This site on a plasmid stabilization protein from Rhodospirillales posed a problem of mixed chemistry. Its strands placed aliphatic side chains among a glutamine and an aspartate, while a nearby helix carried two arginines. A binder had to cover nonpolar surface while accommodating polar groups and both kinds of charge.

Target sequence: MLQIVYARDARKALRKIPKKTRDSILQKIDLIAQNPLRTDLDIKPLKGVSAHRLRVGQYRVIYTEDGIILDVLKVGPRGDVYDKL

Starting nanobody (VHH): QVQLVESGGGLVQPGGSLRLSCVASGFTFSTSSRDSMGWFRQAPGKEREGLSLINLGSGGSTSYSDSVKGRFTISRDNAKNTVYLQMNSLKPEDTAVYYCVAYRRVGIPLVTYWGQGTQVTVSS

Predicted structure:
Amino acid sequence: MLQIVYARDARKALRKIPKKTRDSILQKIDLIAQNPLRTDLDIKPLKGVSAHRLRVGQYRVIYTEDGIILDVLKVGPRGDVYDKL
Amino acid sequence: QVQLVESGGGLVQPGGSLRLSCVASGFTFSTSSRDSMGWFRQAPGKEREGLSLINLGSGGSTSYSDSVKGRFTISRDNAKNTVYLQMNSLKPEDTAVYYCVAYRRVGIPLVTYWGQGTQVTVSS
């Protein structure tokens, strides 16, 4: 089980997302922390950075993982989430 | 240059308490910090286990693994550049080497620093 770290921007974004959707996003992040090699989630590596993108409906989660830490960098709607990366 | 030094480990009987300290050098705790610190442990023959995390910035939000929630408390003292782990109601299964960890947001990915570890032994 990876330790999950949330960046400040990701925490702020999650608080603004409606509870039902936020809980779905958090559940999927927990699943990745349990098994980062799972293949049943919509995950793609990002080009040019050492990070991944999880899609949950209209939202994207940008994260890194290194076998110890799952670091959640950003959460947001499509388009917005890739800014400042 | 970043160094983390744990102390406070030792031998304790079941039901007892210990407080671990981790003194950080090479960076400064501040209320504007985006960095985090935490604790891991590793028992012989087992995978290391993340125990607790504290954000170093203002607010100082914390998290705990299910295995220690309610028994262990993470805290910090910014003036001393120190993070603590208060361990109560200790059990033999808490026997492990305990490691302090720092997560610095100097780029992507995070830069992770580990202490050398301190032994905690819970035995009658």
């Amino acid at each position: 089980m990876l330790q999950i770290v949330y960046a400040r921007d990701a925490r702020k974004a999650l608080r603004k997302i409606p509870k039902k959707t936020r809980d779905s996003i958090l559940q999927k992040i927990d699943l990745i922390a349990q098994n980062p090699l799972r293949t049943d989630l919509d995950i793609k590596p990002l080009k040019g950075v050492s990070a991944h993108r999880l899609r949950v409906g209209q939202y994207r989660v940008i994260y890194t993982e290194d076998g110890i830490i799952l670091d959640v960098l950003k959460v947001g709607p499509r388009g917005d989430v890739y800014d400042k990366l | 240059q970043v160094q983390l030094v744990e102390s406070g480990g030792g031998l304790v009987q079941p039901g007892g308490s210990l407080r671990l300290s981790c003194v950080a050098s090479g960076f400064t705790f501040s209320t504007s910090s985006r960095d985090s610190m935490g604790w891991f442990r590793q028992a012989p023959g087992k995978e290391r286990e993340g125990l607790s995390l504290i954000n170093l910035g203002s607010g100082g939000s914390t998290s705990y693994s299910d295995s220690v929630k309610g028994r262990f408390t993470i805290s910090r003292d910014n003036a001393k550049n120190t993070v603590y782990l208060q361990m109560n109601s200790l059990k033999p299964e808490d026997t492990a080497v305990y490691y302090c960890v720092a997560y610095r947001r100097v780029g992507i990915p995070l830069v992770t620093y580990w202490g050398q570890g301190t032994q905690v032994t819970v035995s009658s």

Numbering runs sequentially along each chain, without an antibody scheme. All structures and changes in binding described here were computed, and none was measured.

In the starting model, the binder's CDR3 lay against the target's strands through its Tyr103, Arg105, Ile108 and Leu110. The framework also took part: binder Phe40 and Trp114 rested against target Ile68, and binder Ser52 made a backbone hydrogen bond to target Gln3.

## Variant 1: Tyr103 and Leu110

Phenylalanine in place of Tyr103, with valine in place of Leu110, was predicted to leave the binder holding far less tightly than the starting design. The tyrosine had hydrogen-bonded to target Gln3 and touched Val5 and Ile69, while the leucine had met target Asp71. No reliable pose emerged. Losing the hydroxyl may have mattered, but so may shortening the leucine.

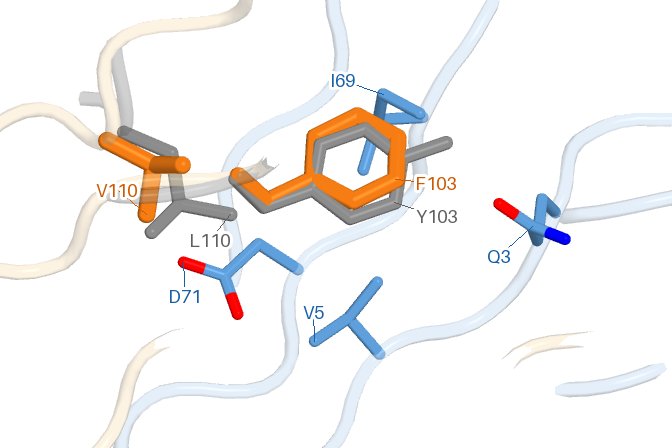
Phe103 and Val110 are laid onto the earlier pose, with old side chains gray, new ones orange, and target Gln3, Val5, Ile69 and Asp71 blue. Each close-up shows one of several predicted models, with close polar atoms joined by dashes; some don't hold up in repeat predictions, and the text doesn't count them.

## Variant 2: Tyr103 and Pro109

Against the starting design, glutamine in place of Tyr103 and leucine in place of Pro109 were computed to be much worse. The proline had only grazed target Thr64, and the new complex could not be placed with confidence. Glutamine can hydrogen-bond but lacks the ring that had covered the target's strands, a plausible cost.

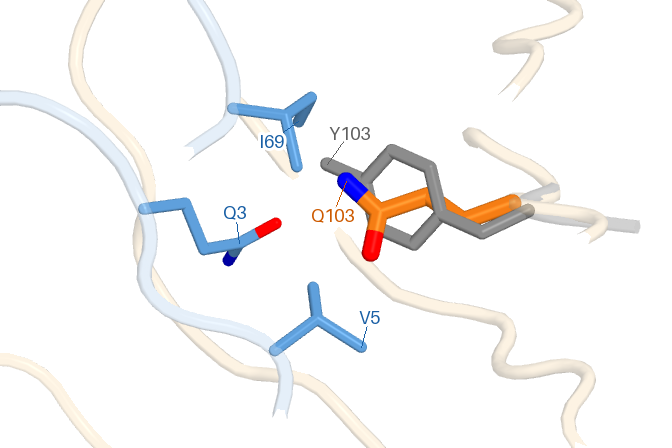
Gln103 is overlaid on the earlier pose beside target Gln3, Val5 and Ile69.

## Variant 3: Ser32 and Asn55

This variant put aspartate in place of Ser32 in CDR1 and glutamine in place of Asn55 in CDR2. The verdict was a predicted gain, and both edits were carried forward. The asparagine had scarcely reached target Arg11. Glutamine, one methylene longer, hydrogen-bonded to it and to the target's Tyr6 backbone, and lay against Val5. The aspartate only brushed target Arg8, while binder Tyr103 traded target Val5 for Ile68. Extra reach at position 55 was a likely explanation, though neither edit was tried alone.

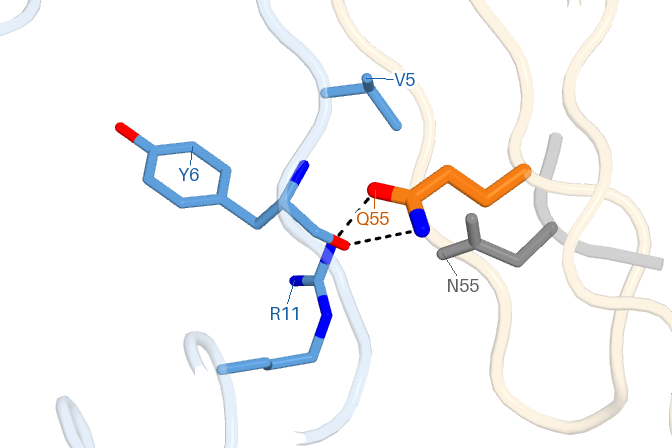
Gln55 is shown with target Val5, Tyr6 and Arg11.

## Variant 4: Gln55 and Leu110

Tryptophan in place of Gln55 and methionine in place of Leu110 were expected to weaken binding relative to variant 3, the best design so far. The indole kept the bond to the target's Tyr6 backbone but merely leaned on Arg11. Methionine kept target Asp71 and exchanged Ile69 for Val5, and binder Ser52 lost its bond to target Gln3. Added bulk apparently did not repay the lost hydrogen bonding.

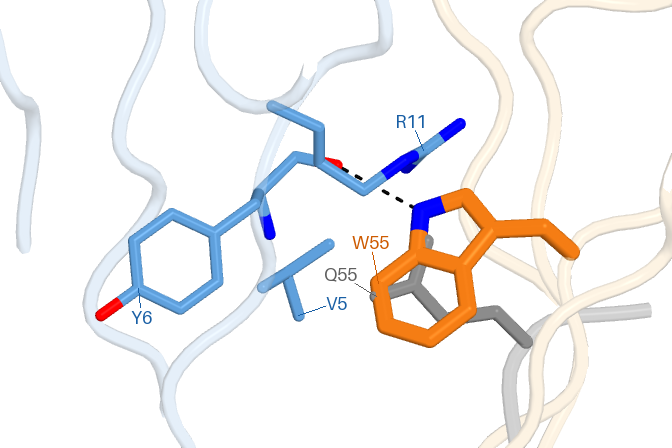
Trp55 appears beside target Val5, Tyr6 and Arg11.

## Variant 5: Ser61 and Arg105

Compared with variant 3, alanine in place of Ser61 in CDR2 and asparagine in place of Arg105 gave a far worse prediction. The serine had barely met target Arg11, whereas the arginine had rested on target Ala7 and formed a salt bridge with Asp71. No dependable pose resulted, but a short, neutral amide could not have kept that charge pair.

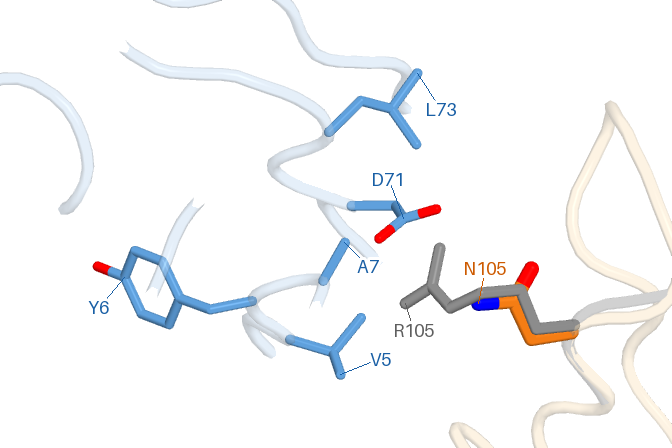
Asn105 is laid onto the earlier pose near target Ala7, Asp71 and Leu73.

## Variant 6: Asp32 and Arg34

CDR1 received glutamate in place of Asp32 and aspartate in place of Arg34. The computed verdict was a gain over variant 3, making this the best design so far, with both edits retained. Binder Arg34 had held its positive charge close to target Arg8. The new aspartate instead formed a salt bridge with target Arg11, nestled against Ala7 and Arg8, and hydrogen-bonded to the Arg8 backbone. Binder Glu32 went beyond its predecessor's light touch, making a backbone hydrogen bond with target Arg8. Turning repulsion into attraction probably outweighed the CDR3 packing lost at target Ile68 and Ile69.

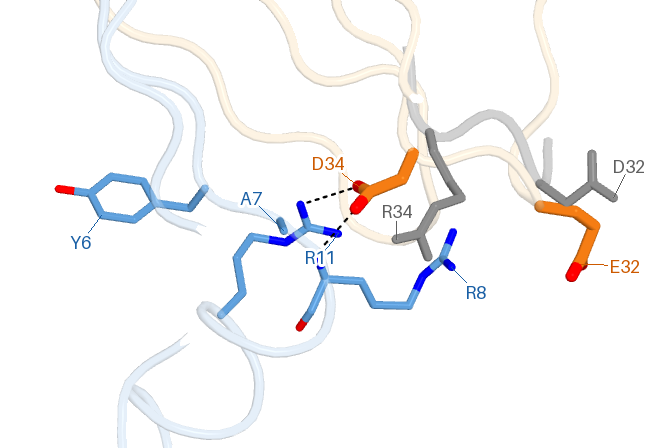
Asp34 and Glu32 are shown with target Tyr6, Ala7, Arg8 and Arg11.

## Variant 7: Leu53 and Arg105

Threonine in place of Leu53 in CDR2 and histidine in place of Arg105 left predicted binding about as tight as in variant 6, and were not kept. Threonine touched target Gln3, where leucine had covered Val5. Histidine stayed on target Ala7 and offered Asp71 a hydrogen bond, perhaps standing in for the salt bridge. Binder Asp34 also lost its bridge to target Arg11, while binder Gln55 moved its hydrogen bond from target Tyr6 to that arginine, possibly compensating.

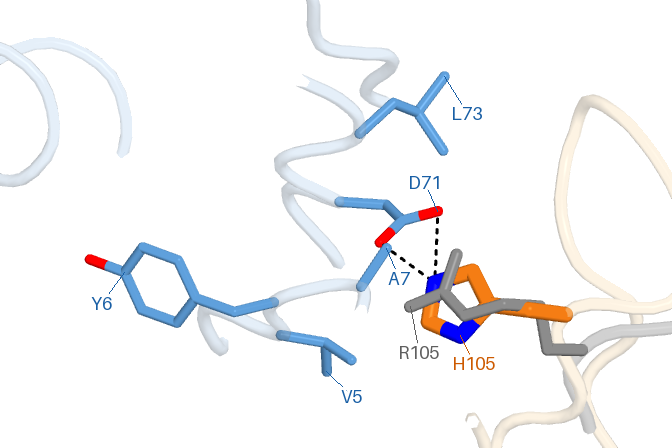
His105 appears near target Ala7, Asp71 and Leu73.

## Variant 8: Ser33 and Asp34

Set against variant 6, tyrosine in place of Ser33 and tryptophan in place of Asp34 were modelled as much worse. Neither ring held a steady contact. The aspartate's interactions vanished, as did the backbone hydrogen bonds linking binder Glu32 and Ser33 to target Arg8. This stretch of CDR1 seemed unable to seat so much bulk against the helix.

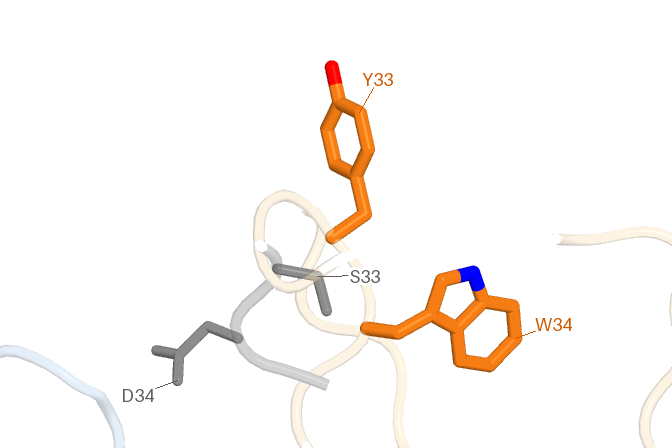
Trp34 and Tyr33 are shown with the old binder laid onto the new pose, and no target residue near enough to draw.

## Variant 9: Tyr103 and Arg105

Next came valine in place of Tyr103 and aspartate in place of Arg105. The verdict was a large predicted loss against variant 6. The pose shifted: valine touched target Val5 without the tyrosine's bond to Gln3, and aspartate bonded to the target's Arg8 backbone, leaving Asp71 without its former partner. CDR1 lost hydrogen bonds too. Repulsion from target Asp71 may have encouraged the shift.

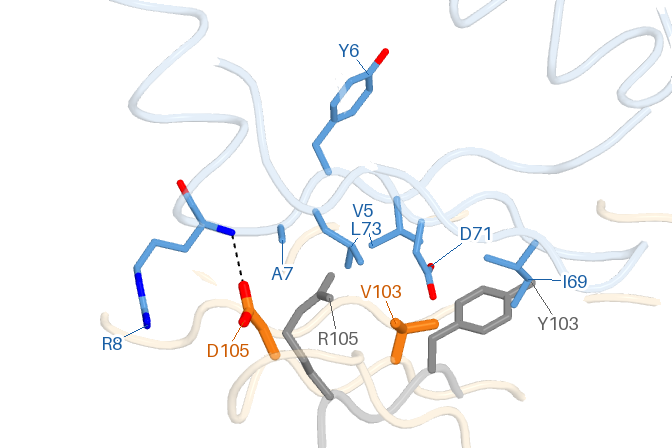
Asp105 and Val103 are drawn with target Val5, Ala7, Arg8, Ile69 and Asp71.

## Variant 10: Asp34 and Gln55

Arginine in place of both Asp34 and Gln55 was predicted to make binding far weaker than in variant 6. Both old side chains had contacted target Arg11, and no trustworthy pose remained. Added positive charge beside the target's arginines was a likely source of repulsion.

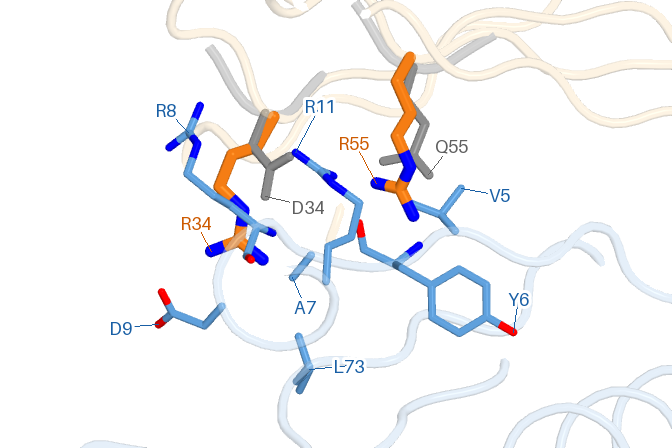
Arg34 and Arg55 are overlaid on the earlier pose near target Tyr6, Arg8 and Arg11.

## Variant 11: Leu53 and Tyr103

Relative to variant 6, phenylalanine in place of Leu53 and aspartate in place of Tyr103 were computed to be far worse. The binder's placement was uncertain. Phenylalanine may have crowded target Val5, where leucine had fitted, and aspartate brought a charge where the tyrosine had covered nonpolar target Ile69.

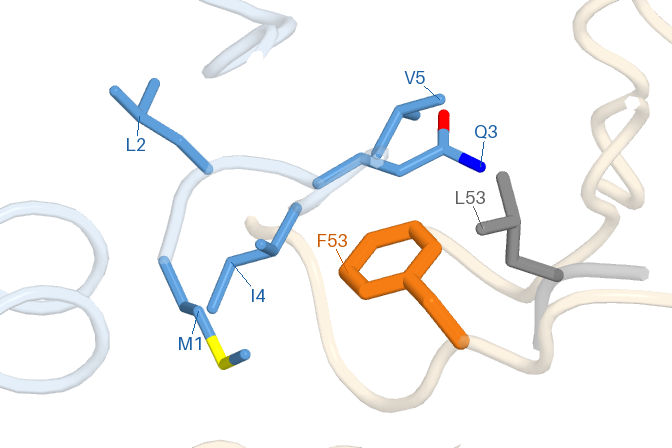
Phe53 is shown beside target Met1 through Val5.

## Variant 12: Arg105 and Ile108

CDR3 took asparagine in place of Arg105 and valine in place of Ile108. The modelled verdict was a heavy loss against variant 6. No pose was convincing, but asparagine removed the charge facing target Asp71, and valine shortened the side chain that had reached target Leu73. The echo of variant 5 cast suspicion on the asparagine without isolating it.

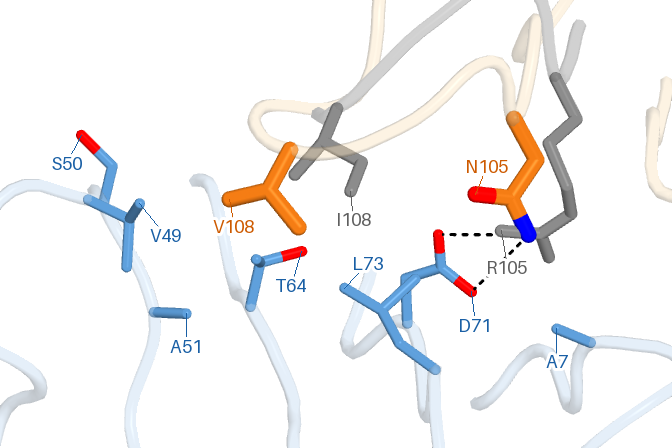
Asn105 and Val108 appear with target Ala7, Thr64, Asp71 and Leu73.

## Variant 13: Asp34 and Arg105

Glutamate in place of Asp34 and lysine in place of Arg105 were expected to leave binding much looser than in variant 6. Lysine still paired with target Asp71 but no longer touched Ala7. Glutamate bridged to target Arg8 instead of Arg11 and also left Ala7, while binder Ser33 lost its backbone bond. With both charges preserved, the result suggested that length and shape mattered as well.

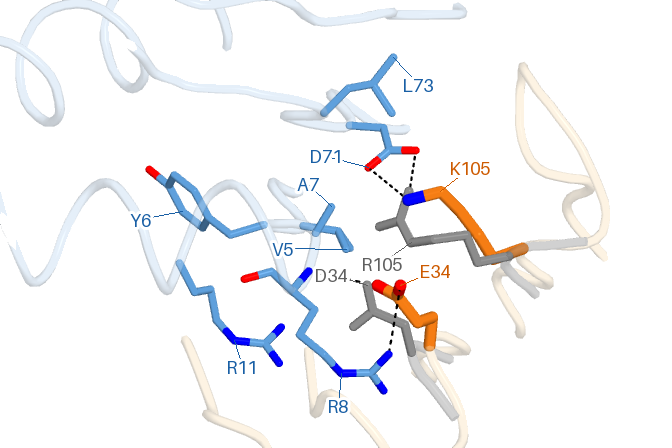
Glu34 and Lys105 are drawn with target Ala7, Arg8, Arg11 and Asp71.

## Variant 14: Tyr103 and Arg105

Against variant 6, arginine in place of Tyr103 and alanine in place of Arg105 drew a far poorer prediction. The new arginine took over the bridge to target Asp71 and still touched Ile69, but lacked the bond to Gln3. Alanine made no lasting contact. Binder Asp34 lost its bridge to target Arg11, although binder Glu32 gained one to target Arg8. Relocated charge pairs apparently could not replace the original arrangement.

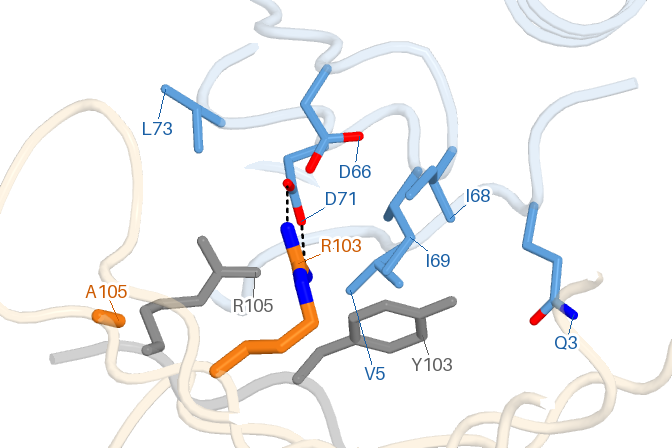
Arg103 and Ala105 are shown with target Gln3, Ile69 and Asp71.

## Variant 15: Asp34 and Leu110

This variant carried glycine in place of Asp34 and valine in place of Leu110. The verdict was a large computed loss against variant 6. Glycine only skimmed target Arg8, giving up the aspartate's packing and polar bonds, and valine met target Ile69 instead of Asp71. Either edit could have contributed.

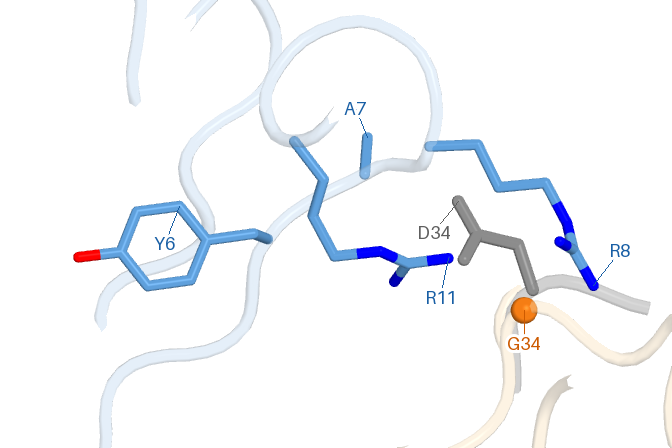
Gly34 appears beside target Tyr6, Ala7, Arg8 and Arg11.

## Variant 16: Thr28 and Asp34

Proline in place of Thr28 and arginine in place of Asp34 were predicted to loosen binding relative to variant 6. Binder position 28, in CDR1, had no steady contact before or after. The arginine hardly touched target Arg8 and could not pair with Arg11, making it the likelier cause, though proline may have altered the loop.

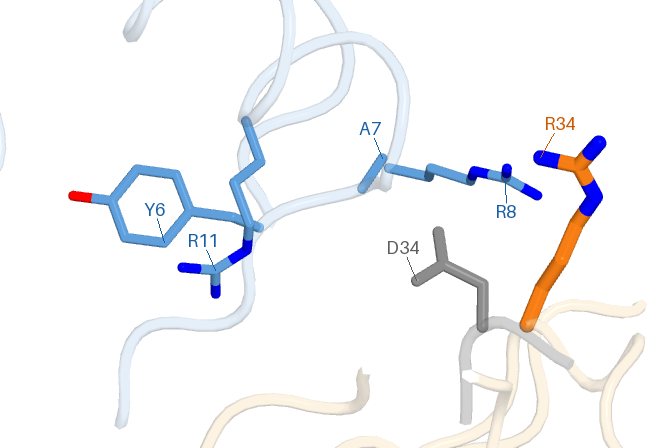
Arg34 is drawn with target Tyr6, Ala7, Arg8 and Arg11.

## The resulting design

Variant 6 was the best overall, carrying glutamate in place of Ser32, aspartate in place of Arg34 and glutamine in place of Asn55. It was predicted to bind better than the start, with moderate confidence in its modelled interface.

Final sequence: QVQLVESGGGLVQPGGSLRLSCVASGFTFSTESDDSMGWFRQAPGKEREGLSLIQLGSGGSTSYSDSVKGRFTISRDNAKNTVYLQMNSLKPEDTAVYYCVAYRRVGIPLVTYWGQGTQVTVSS

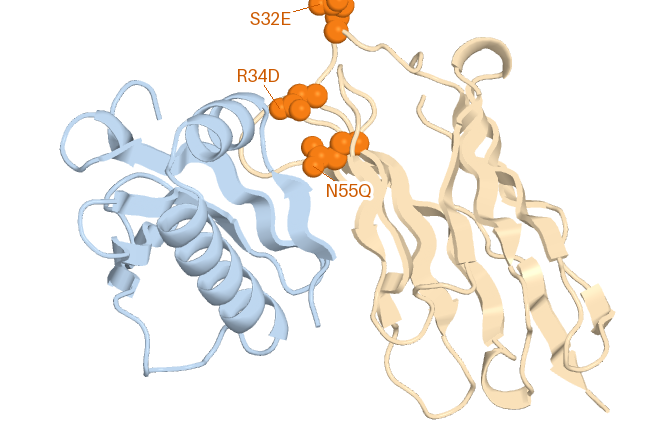
The whole complex shows the target in pale blue and the binder in pale orange, with side chains changed from the start as orange spheres.

Because edits came in pairs, preferences at single positions remained inferences. Facing target Arg8 and Arg11, the predictions favored an acidic CDR1, with a short carboxylate at binder position 34 and backbone hydrogen bonds from Glu32 and Ser33. They also favored glutamine at binder position 55, reaching the target's Tyr6 backbone.

Along the strands, they favored tyrosine at binder position 103, combining a ring with a hydrogen bond to target Gln3. At 105 they favored a side chain engaging both target Ala7 and Asp71: arginine, or histidine when accompanied by binder Thr53. Nonpolar binder Phe40, Leu53, Ile108, Leu110 and Trp114 supplied the surrounding packing. The predictions disfavored variants with positive charge or bulky rings facing the helix, replacements for binder Tyr103, or shortened aliphatic side chains in CDR3, and even preserving charge was no safeguard when side-chain geometry changed.